The target was a pentapeptide repeat-containing protein from Hyphomicrobiales, possibly a single domain of it. The site lay mostly on loops toward its C-terminal end, beside two aromatic residues on strands.

Target sequence: MAPFFLGNTFLPAFREANLEGADFSHCNVKTSDFSRANLALATFFGSAIDAAVFDGADLTGTIFEGASAFGYVFGKGELPPR

Starting antibody Fv: VH: QVQLQQSGAELVKPGASVKLSCKASGYTGPFYYVYWVKQRPGQGLEWIGEIAAADGTTNFNEKFKSKATLTVDKSSSTAYMQLSSLTSEDSAVYYCTRGQFFLYWGQGTLVTVSA VL: DIQMTQSPASLSVSVGETVTITCRASENVRNAVAWYQQKQGKSPQLLVYARNKLDDGVPSRFSGSGSGTQYSLKINSLQSEDFGSYYCQHISYNYYTFGGGTKLEIK

Here is the predicted structure of the unmutated complex.
């Protein structure tokens, strides 16, 4: 089941979570910790990801188009550091 | 919109090396990967490898690990692939792409290895 | 290595017909599948990504489907500009394998 996070402030308990296919579109996930999470085919379309952590995460096919961090807006096919 | 311009066709002898370039225009920021794809005449597509622009980390199709060397010059937004120890099997069109799911494609560079 | 077995290798059809091209992965690829169109003498172009999402500007007559090891590209009401070669691809597990291609020719 894809987690529902619309309008939420960060949820730091995503370390190692299985978030395959999760829909974070238009969510505020600033400072969220996704370390070593499975985010394969998840989407962050239009989300706020300032200071979110993706260290060791599985970003296979993960969509960041339209996501923003510190004024930068991610383009199609771009990925944050991991 | 990102556009990728690849270097011109190469005619080379067996045993030589060649360095192909892929220059991006339409600024894309620091969070991109460049992928390289081989297509022999009349044949399908074969992924060669990838390089992360941010830190130069590479990942290769094992078949090409000893054949290809990938680099990126971030200041010029240009990626390079060097192919070494060329044989007739290396004669192909080589594409660069950017973006996961190979979103943007260069026009291709024809490499012909001929004795 | 995960193999992508694409079929058919070639297909001769008329404008207006509906075409389905299939790819079978040797292992579950978690819907991390893309489809590309390559017209004669041109670079490939992305049509479908993440199994069923259309790239911007791709006509709605194209659709992708599948899960696990079986994936398909469907082209409804084939148009004259749709002839060319089609390739599936997986990007699962930090590897990128293309299917062998399908050449779509006018009948």

All structures and binding outcomes here were computed rather than measured. Numbering is sequential along each chain. Binder residues are marked heavy or light, and unmarked residues belong to the target. Each step was made on the parent sequence, the best design up to that point, and compared with it.

Step 1, heavy Tyr33Trp/heavy Ala52Tyr/light Asp55Glu, strengthened predicted binding. Heavy Ala52 in CDR-H2 had made no lasting contact, whereas tyrosine reached far enough to hydrogen-bond to the Leu79 backbone and rest against Pro81. Heavy Trp33 only grazed Leu79, where tyrosine had packed, and light Glu55 kept the salt bridge to Lys76. The added contacts were a plausible source of the gain, though no substitution was tested alone. All three entered the parent sequence.

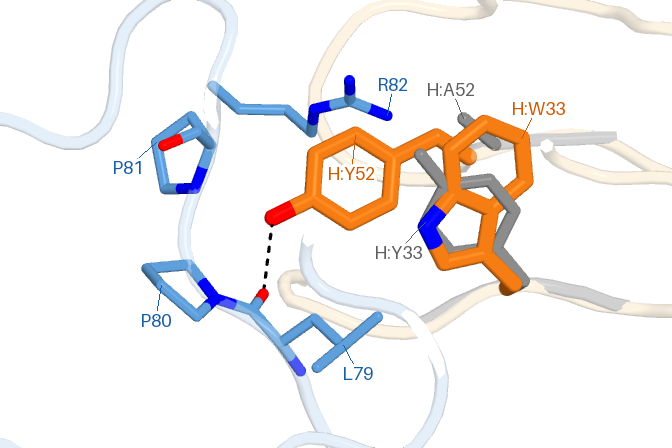
Heavy Tyr33Trp/heavy Ala52Tyr near Leu79, Pro81 and Arg82, with old side chains gray, new ones orange and target residues blue. Dashes in these pictures mark polar contacts in a single prediction; the text goes by what most predictions agree on, which may be fewer bonds.

With light Arg30Lys/light Ile91Gln in step 2, engagement was expected to be severely impaired. Light Arg30 in CDR-L1 had formed salt bridges with both Glu20 and Asp58, and light Ile91 in CDR-L3 had packed against Thr60. The variant could not be placed reliably, so its contacts were unknown. Lysine keeps the charge but lacks the broad guanidinium group that may have let arginine span both acids.

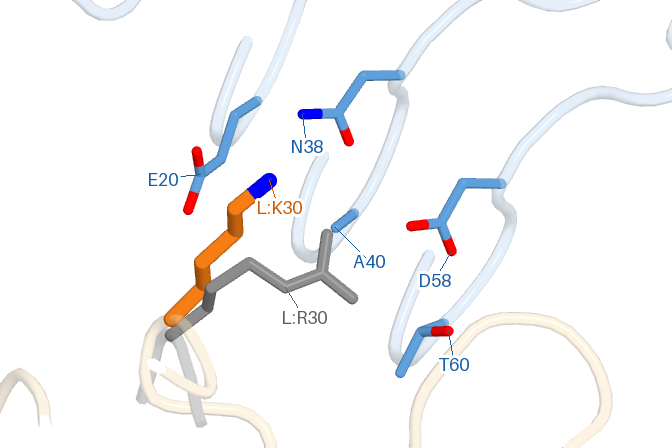
Light Arg30Lys near Glu20, Asp58 and Thr60.

Step 3 introduced heavy Tyr52Leu/heavy Gln100Arg, and predicted affinity worsened sharply. Heavy Gln100 in CDR-H3 had hydrogen-bonded to the Gly61 backbone while lying against Gly61 and Leu79. Again no dependable binding arrangement emerged. Arginine may have been too long for that space, and leucine had no hydroxyl to offer the Leu79 backbone.

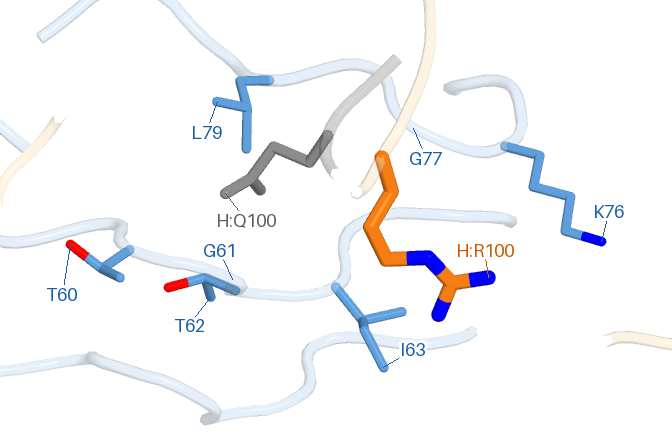
Heavy Gln100Arg, overlaid on the parent sequence's pose, near Gly61, Gly77 and Leu79.

In step 4, the heavy Phe31Tyr/heavy Phe101Glu form performed far worse than the parent sequence in the predictions. Heavy Tyr31 in CDR-H1 kept the packing on Tyr72 and Phe74 and the main-chain hydrogen bond with Leu79, but lost Pro81. Heavy Glu101 traded a ring lying on Gly61 for a hydrogen bond to its backbone, and heavy Gln100 lost its own bond there. A charge may have been a poor replacement for a flat face over glycine.

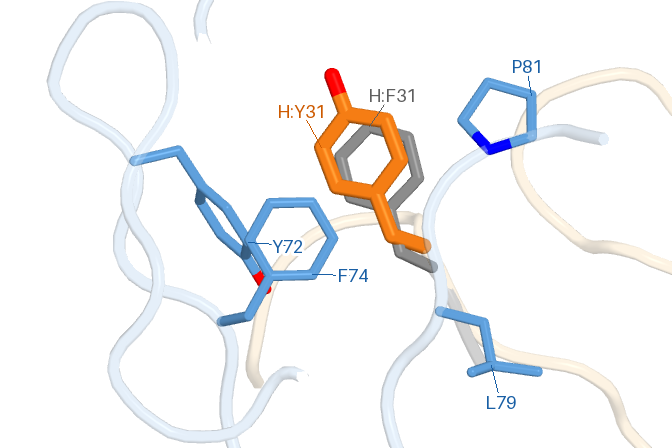
Heavy Phe31Tyr near Tyr72, Phe74, Leu79 and Pro81.

For heavy Trp33Tyr/heavy Gln100Asp in step 5, computed binding moved steeply downward, and the complex could not be modelled with confidence. Heavy Tyr33 had been compatible with the starting complex, so suspicion fell on heavy Asp100. Aspartate is shorter than glutamine and cannot donate a side-chain hydrogen bond, which may have left the Gly61 backbone without its partner.

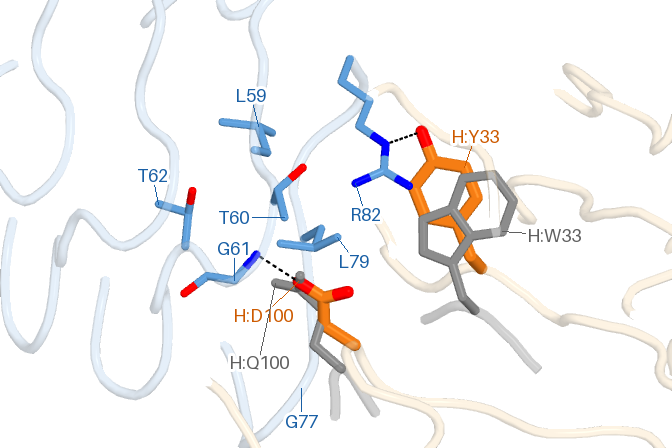
Heavy Trp33Tyr/heavy Gln100Asp near Gly61, Gly77, Leu79 and Arg82.

Following light Arg30Lys/light Ile91Gln/light Tyr93Lys in step 6, predicted binding was greatly reduced. Light Lys30 still lay against Glu20 but formed neither salt bridge. Light Gln91 only brushed Thr60, as did light Lys93 and the tyrosine before it. Heavy Gln100 also lost its bond to Gly61. Positive charge alone did not appear sufficient for the acidic patch.

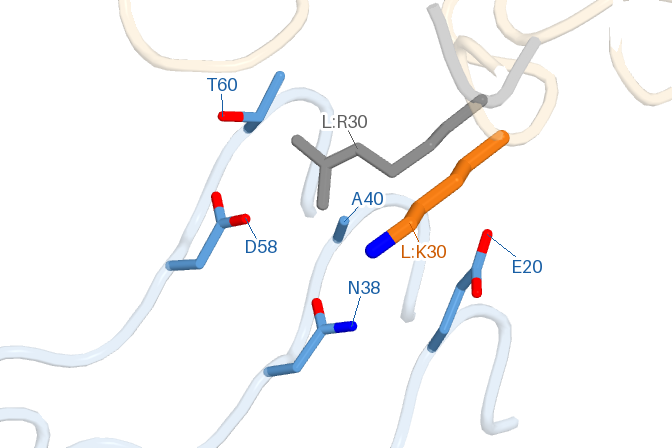
Light Arg30Lys near Glu20, Asn38 and Asp58.

Step 7, heavy Phe101Leu/light Ile91Gln/light Tyr93Lys, markedly weakened modelled binding. Heavy Leu101 left Gly61, light Gln91 exchanged packing on Thr60 for a backbone hydrogen bond, and light Lys93 skimmed Asp58. The binder shifted, gaining a salt bridge from heavy Glu50 to Arg82 but losing the bonds from heavy Phe31 to Leu79 and heavy Gln100 to Gly61. The new contacts apparently did not make up for the old.

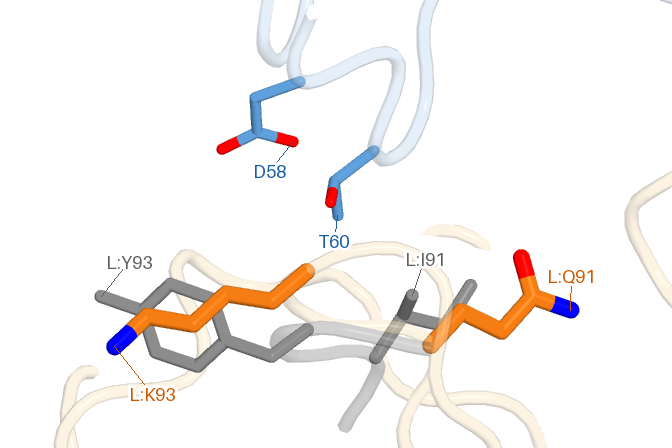
Light Ile91Gln/light Tyr93Lys near Asp58 and Thr60.

With heavy Phe31Tyr/heavy Tyr52Asp in step 8, engagement was likely to be impaired. Heavy Tyr31 preserved all the contacts of phenylalanine, while heavy Asp52 held neither Leu79 nor Pro81. The loss probably came from the short acid, which lacked the reach and ring of tyrosine.

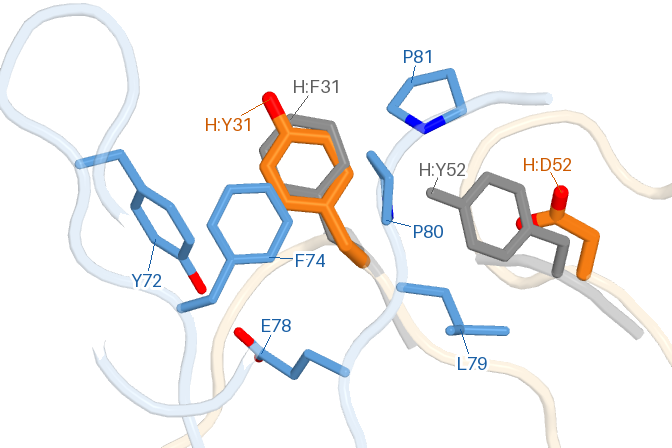
Heavy Phe31Tyr/heavy Tyr52Asp near Tyr72, Phe74, Leu79 and Pro81.

Step 9 tried light Arg30Lys/light Ala50Asp, and computed affinity worsened considerably. Light Lys30 made only glancing contact with Glu20, Asn38 and Leu41, with no salt bridges. Light Asp50 in CDR-L2 sat closer to Leu41 than alanine had, but put a charge against a hydrophobic side chain. Either could have contributed, as could the loss of the bond from heavy Gln100 to Gly61.

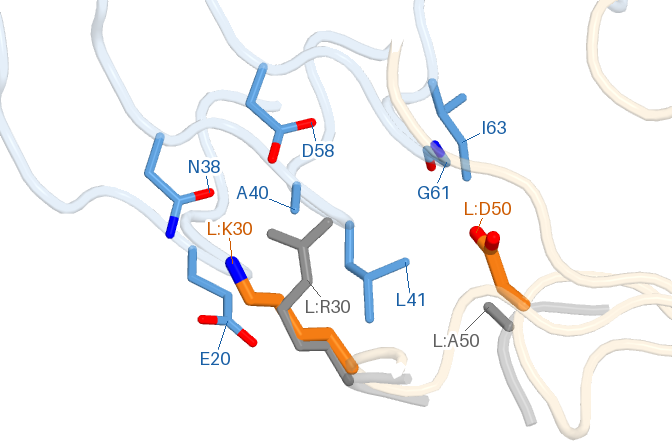
Light Arg30Lys/light Ala50Asp near Glu20, Asn38, Leu41 and Asp58.

In step 10, the heavy Val34Ile/light Ile91Gln/light Tyr93Lys form was predicted to perform worse than the parent sequence. Heavy position 34 stayed clear of the target, both new light residues hardly reached Thr60, and heavy Gln100 again lost its Gly61 bond. The same light pair had now accompanied losses with and without light Arg30, suggesting that it carried a cost of its own.

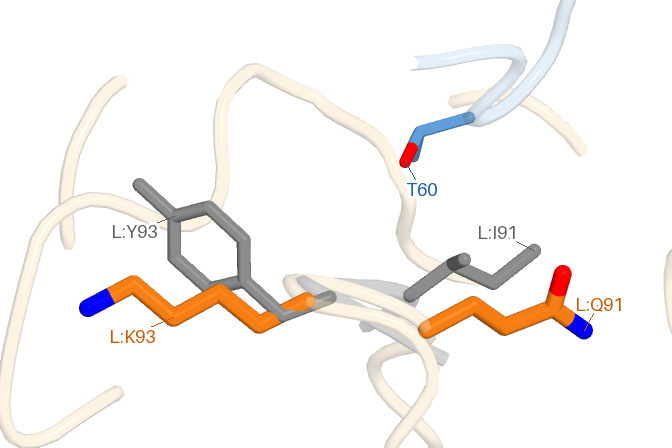
Light Ile91Gln/light Tyr93Lys near Thr60.

For light Arg30Lys/light Ala32Leu/light Arg51Ala in step 11, predicted binding fell a long way. Light Leu32 in CDR-L1 packed on Leu41 and Thr60, which alanine had only grazed, and light position 51 made no steady contact in either form. Light Lys30 once more lacked both salt bridges, the likeliest explanation. Every variant carrying it fared much worse, though it was never tested alone.

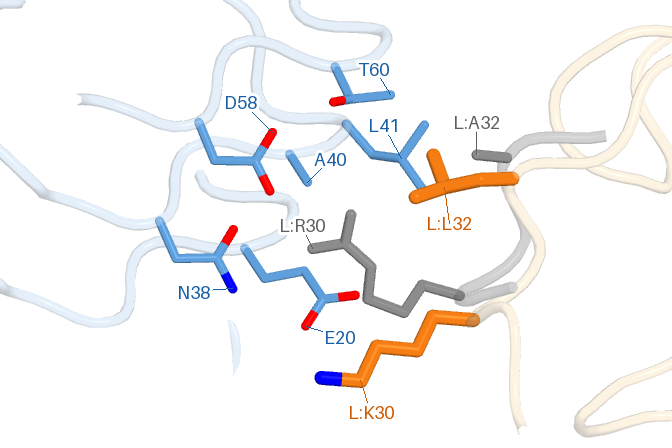
Light Arg30Lys/light Ala32Leu near Glu20, Leu41, Asp58 and Thr60.

Following heavy Phe101Leu/light Ala32Leu/light Tyr93Lys in step 12, modelled binding was reduced. Light Leu32 again met Leu41 and Thr60, and light Lys93 lay against Asp58, with backbone hydrogen bonds to Thr60 and Arg82. Heavy Leu101, however, scarcely met Gly61. Losing the aromatic cover there may have outweighed the additions.

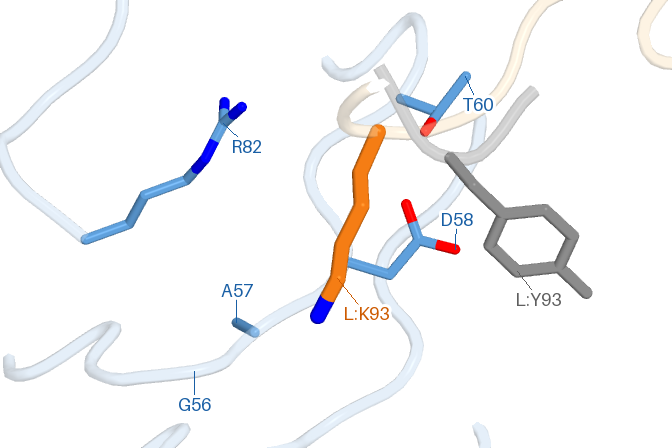
Light Tyr93Lys near Asp58, Thr60 and Arg82.

Step 13, heavy Thr28Ser/heavy Phe31Tyr, strengthened predicted binding. Neither threonine nor serine at heavy position 28 held the target, and heavy Tyr31 made the same contacts as phenylalanine, so the substituted residues' contacts did not explain the gain. It did suggest that their partner substitutions, rather than heavy Tyr31, had caused the losses in steps 4 and 8. Both substitutions entered the parent sequence, in whose model light Tyr93 now packed on Leu59, Leu79 and Arg82 and made a backbone hydrogen bond to Thr60.

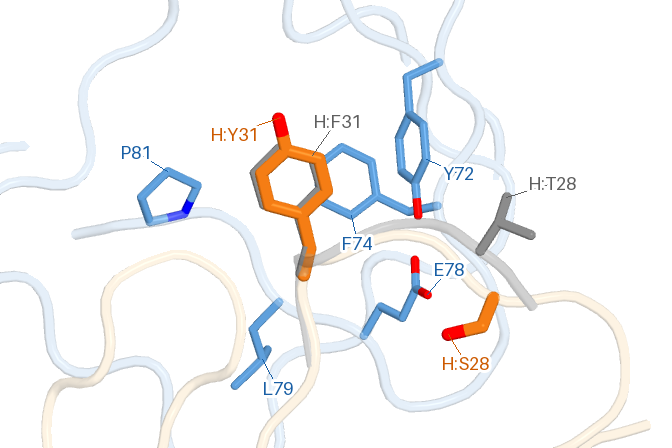
Heavy Thr28Ser/heavy Phe31Tyr near Tyr72, Phe74, Leu79 and Pro81.

With heavy Tyr31His/heavy Leu103Tyr/light Tyr93Thr in step 14, engagement was expected to be roughly preserved. Heavy His31 kept Tyr72, Phe74 and the Leu79 bond but lost Pro81, and light Thr93 lost contact altogether. Heavy Tyr103 in CDR-H3 added Gly77 to its packing on Lys76, while heavy Gln100 rearranged toward Leu59 and Thr60. Gains and losses may have cancelled, and the parent sequence was retained.

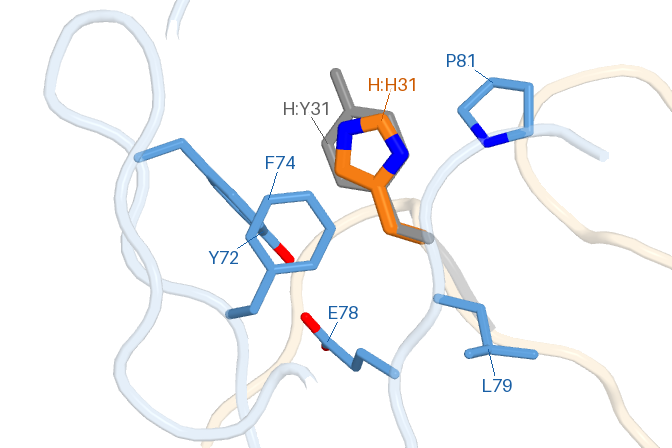
Heavy Tyr31His near Tyr72, Phe74, Leu79 and Pro81.

Step 15 introduced heavy Gly99Asn/light Ala50Thr/light Glu55Gln, and predicted affinity worsened. Heavy Asn99 in CDR-H3 gained a hydrogen bond to the Lys76 backbone and packing on Gly77, and light Thr50 settled against Leu41. Light Gln55 in CDR-L2, however, reduced a salt bridge with Lys76 to a neutral hydrogen bond. The missing charge was a possible cause, as was strain from replacing a loop glycine.

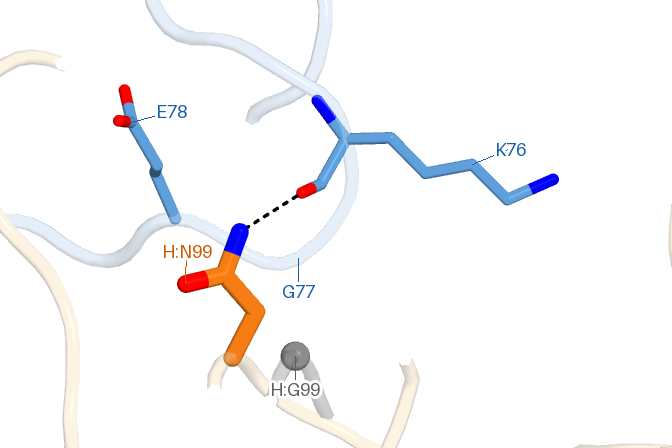
Heavy Gly99Asn near Lys76, Gly77 and Glu78.

In step 16, the heavy Tyr52Glu/light Tyr93Glu form performed far worse than the parent sequence in the predictions. Heavy Glu52 lost the Leu79 bond and only brushed Pro81. Light Glu93 kept the Thr60 bond but gave up the tyrosine's packing and brought a negative charge close to Asp58. Since a variant with light Thr93 had lost that packing at no net cost, repulsion and the loss of heavy Tyr52 were the likelier causes.

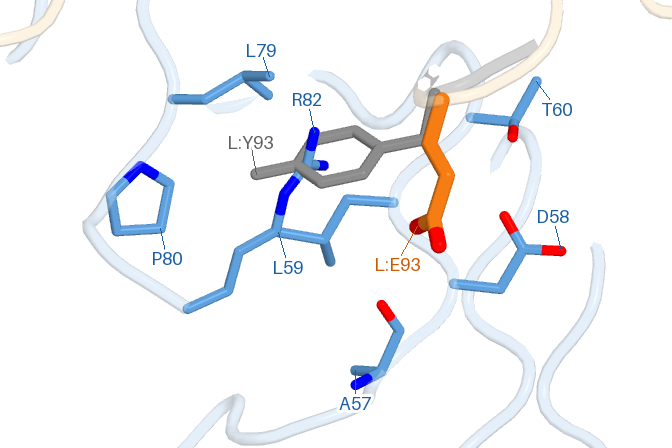
Light Tyr93Glu near Asp58, Thr60, Leu79 and Arg82.

The best design overall came from step 13 and carried heavy Thr28Ser/heavy Phe31Tyr/heavy Tyr33Trp/heavy Ala52Tyr/light Asp55Glu. It was predicted to bind far better than the starting Fv, with a confidently modelled interface.

Final sequence: VH: QVQLQQSGAELVKPGASVKLSCKASGYSGPYYWVYWVKQRPGQGLEWIGEIYAADGTTNFNEKFKSKATLTVDKSSSTAYMQLSSLTSEDSAVYYCTRGQFFLYWGQGTLVTVSA VL: DIQMTQSPASLSVSVGETVTITCRASENVRNAVAWYQQKQGKSPQLLVYARNKLEDGVPSRFSGSGSGTQYSLKINSLQSEDFGSYYCQHISYNYYTFGGGTKLEIK

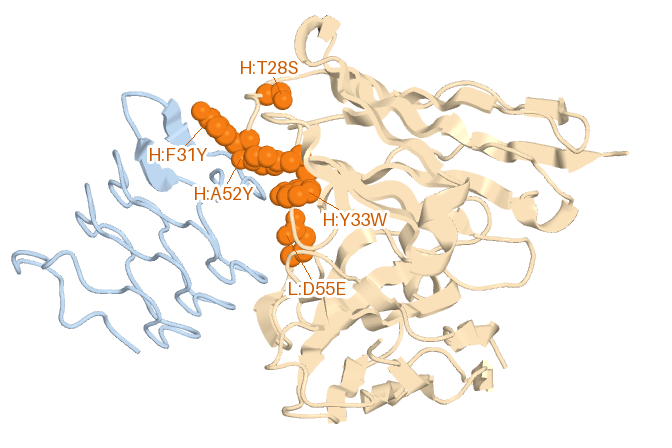
The whole final complex, with the target pale blue, the binder pale orange and side chains that differ from the start as orange spheres.

The predictions favored flat rings and backbone hydrogen bonds in the heavy chain, flanked by charge pairs in the light chain. Heavy position 31 suited an aromatic ring against Tyr72 and Phe74, and heavy 52 a tyrosine reaching Leu79 and Pro81. The Gly61 loop favored a neutral glutamine at heavy 100 and phenylalanine at heavy 101. In the light chain, the preferred residues were arginine at 30 for Glu20 and Asp58, acids at 55 and 56 for Lys76, and isoleucine at 91. Light 93 accommodated tyrosine or threonine.

Because substitutions always came in groups, the warnings were inferences. The predictions argued against lysine at light 30, glutamine at light 91 and charges at light 93, and against acids or leucine at heavy 52 and 101 or either charge at heavy 100. Extra contacts elsewhere did not rescue variants that gave up the salt bridges.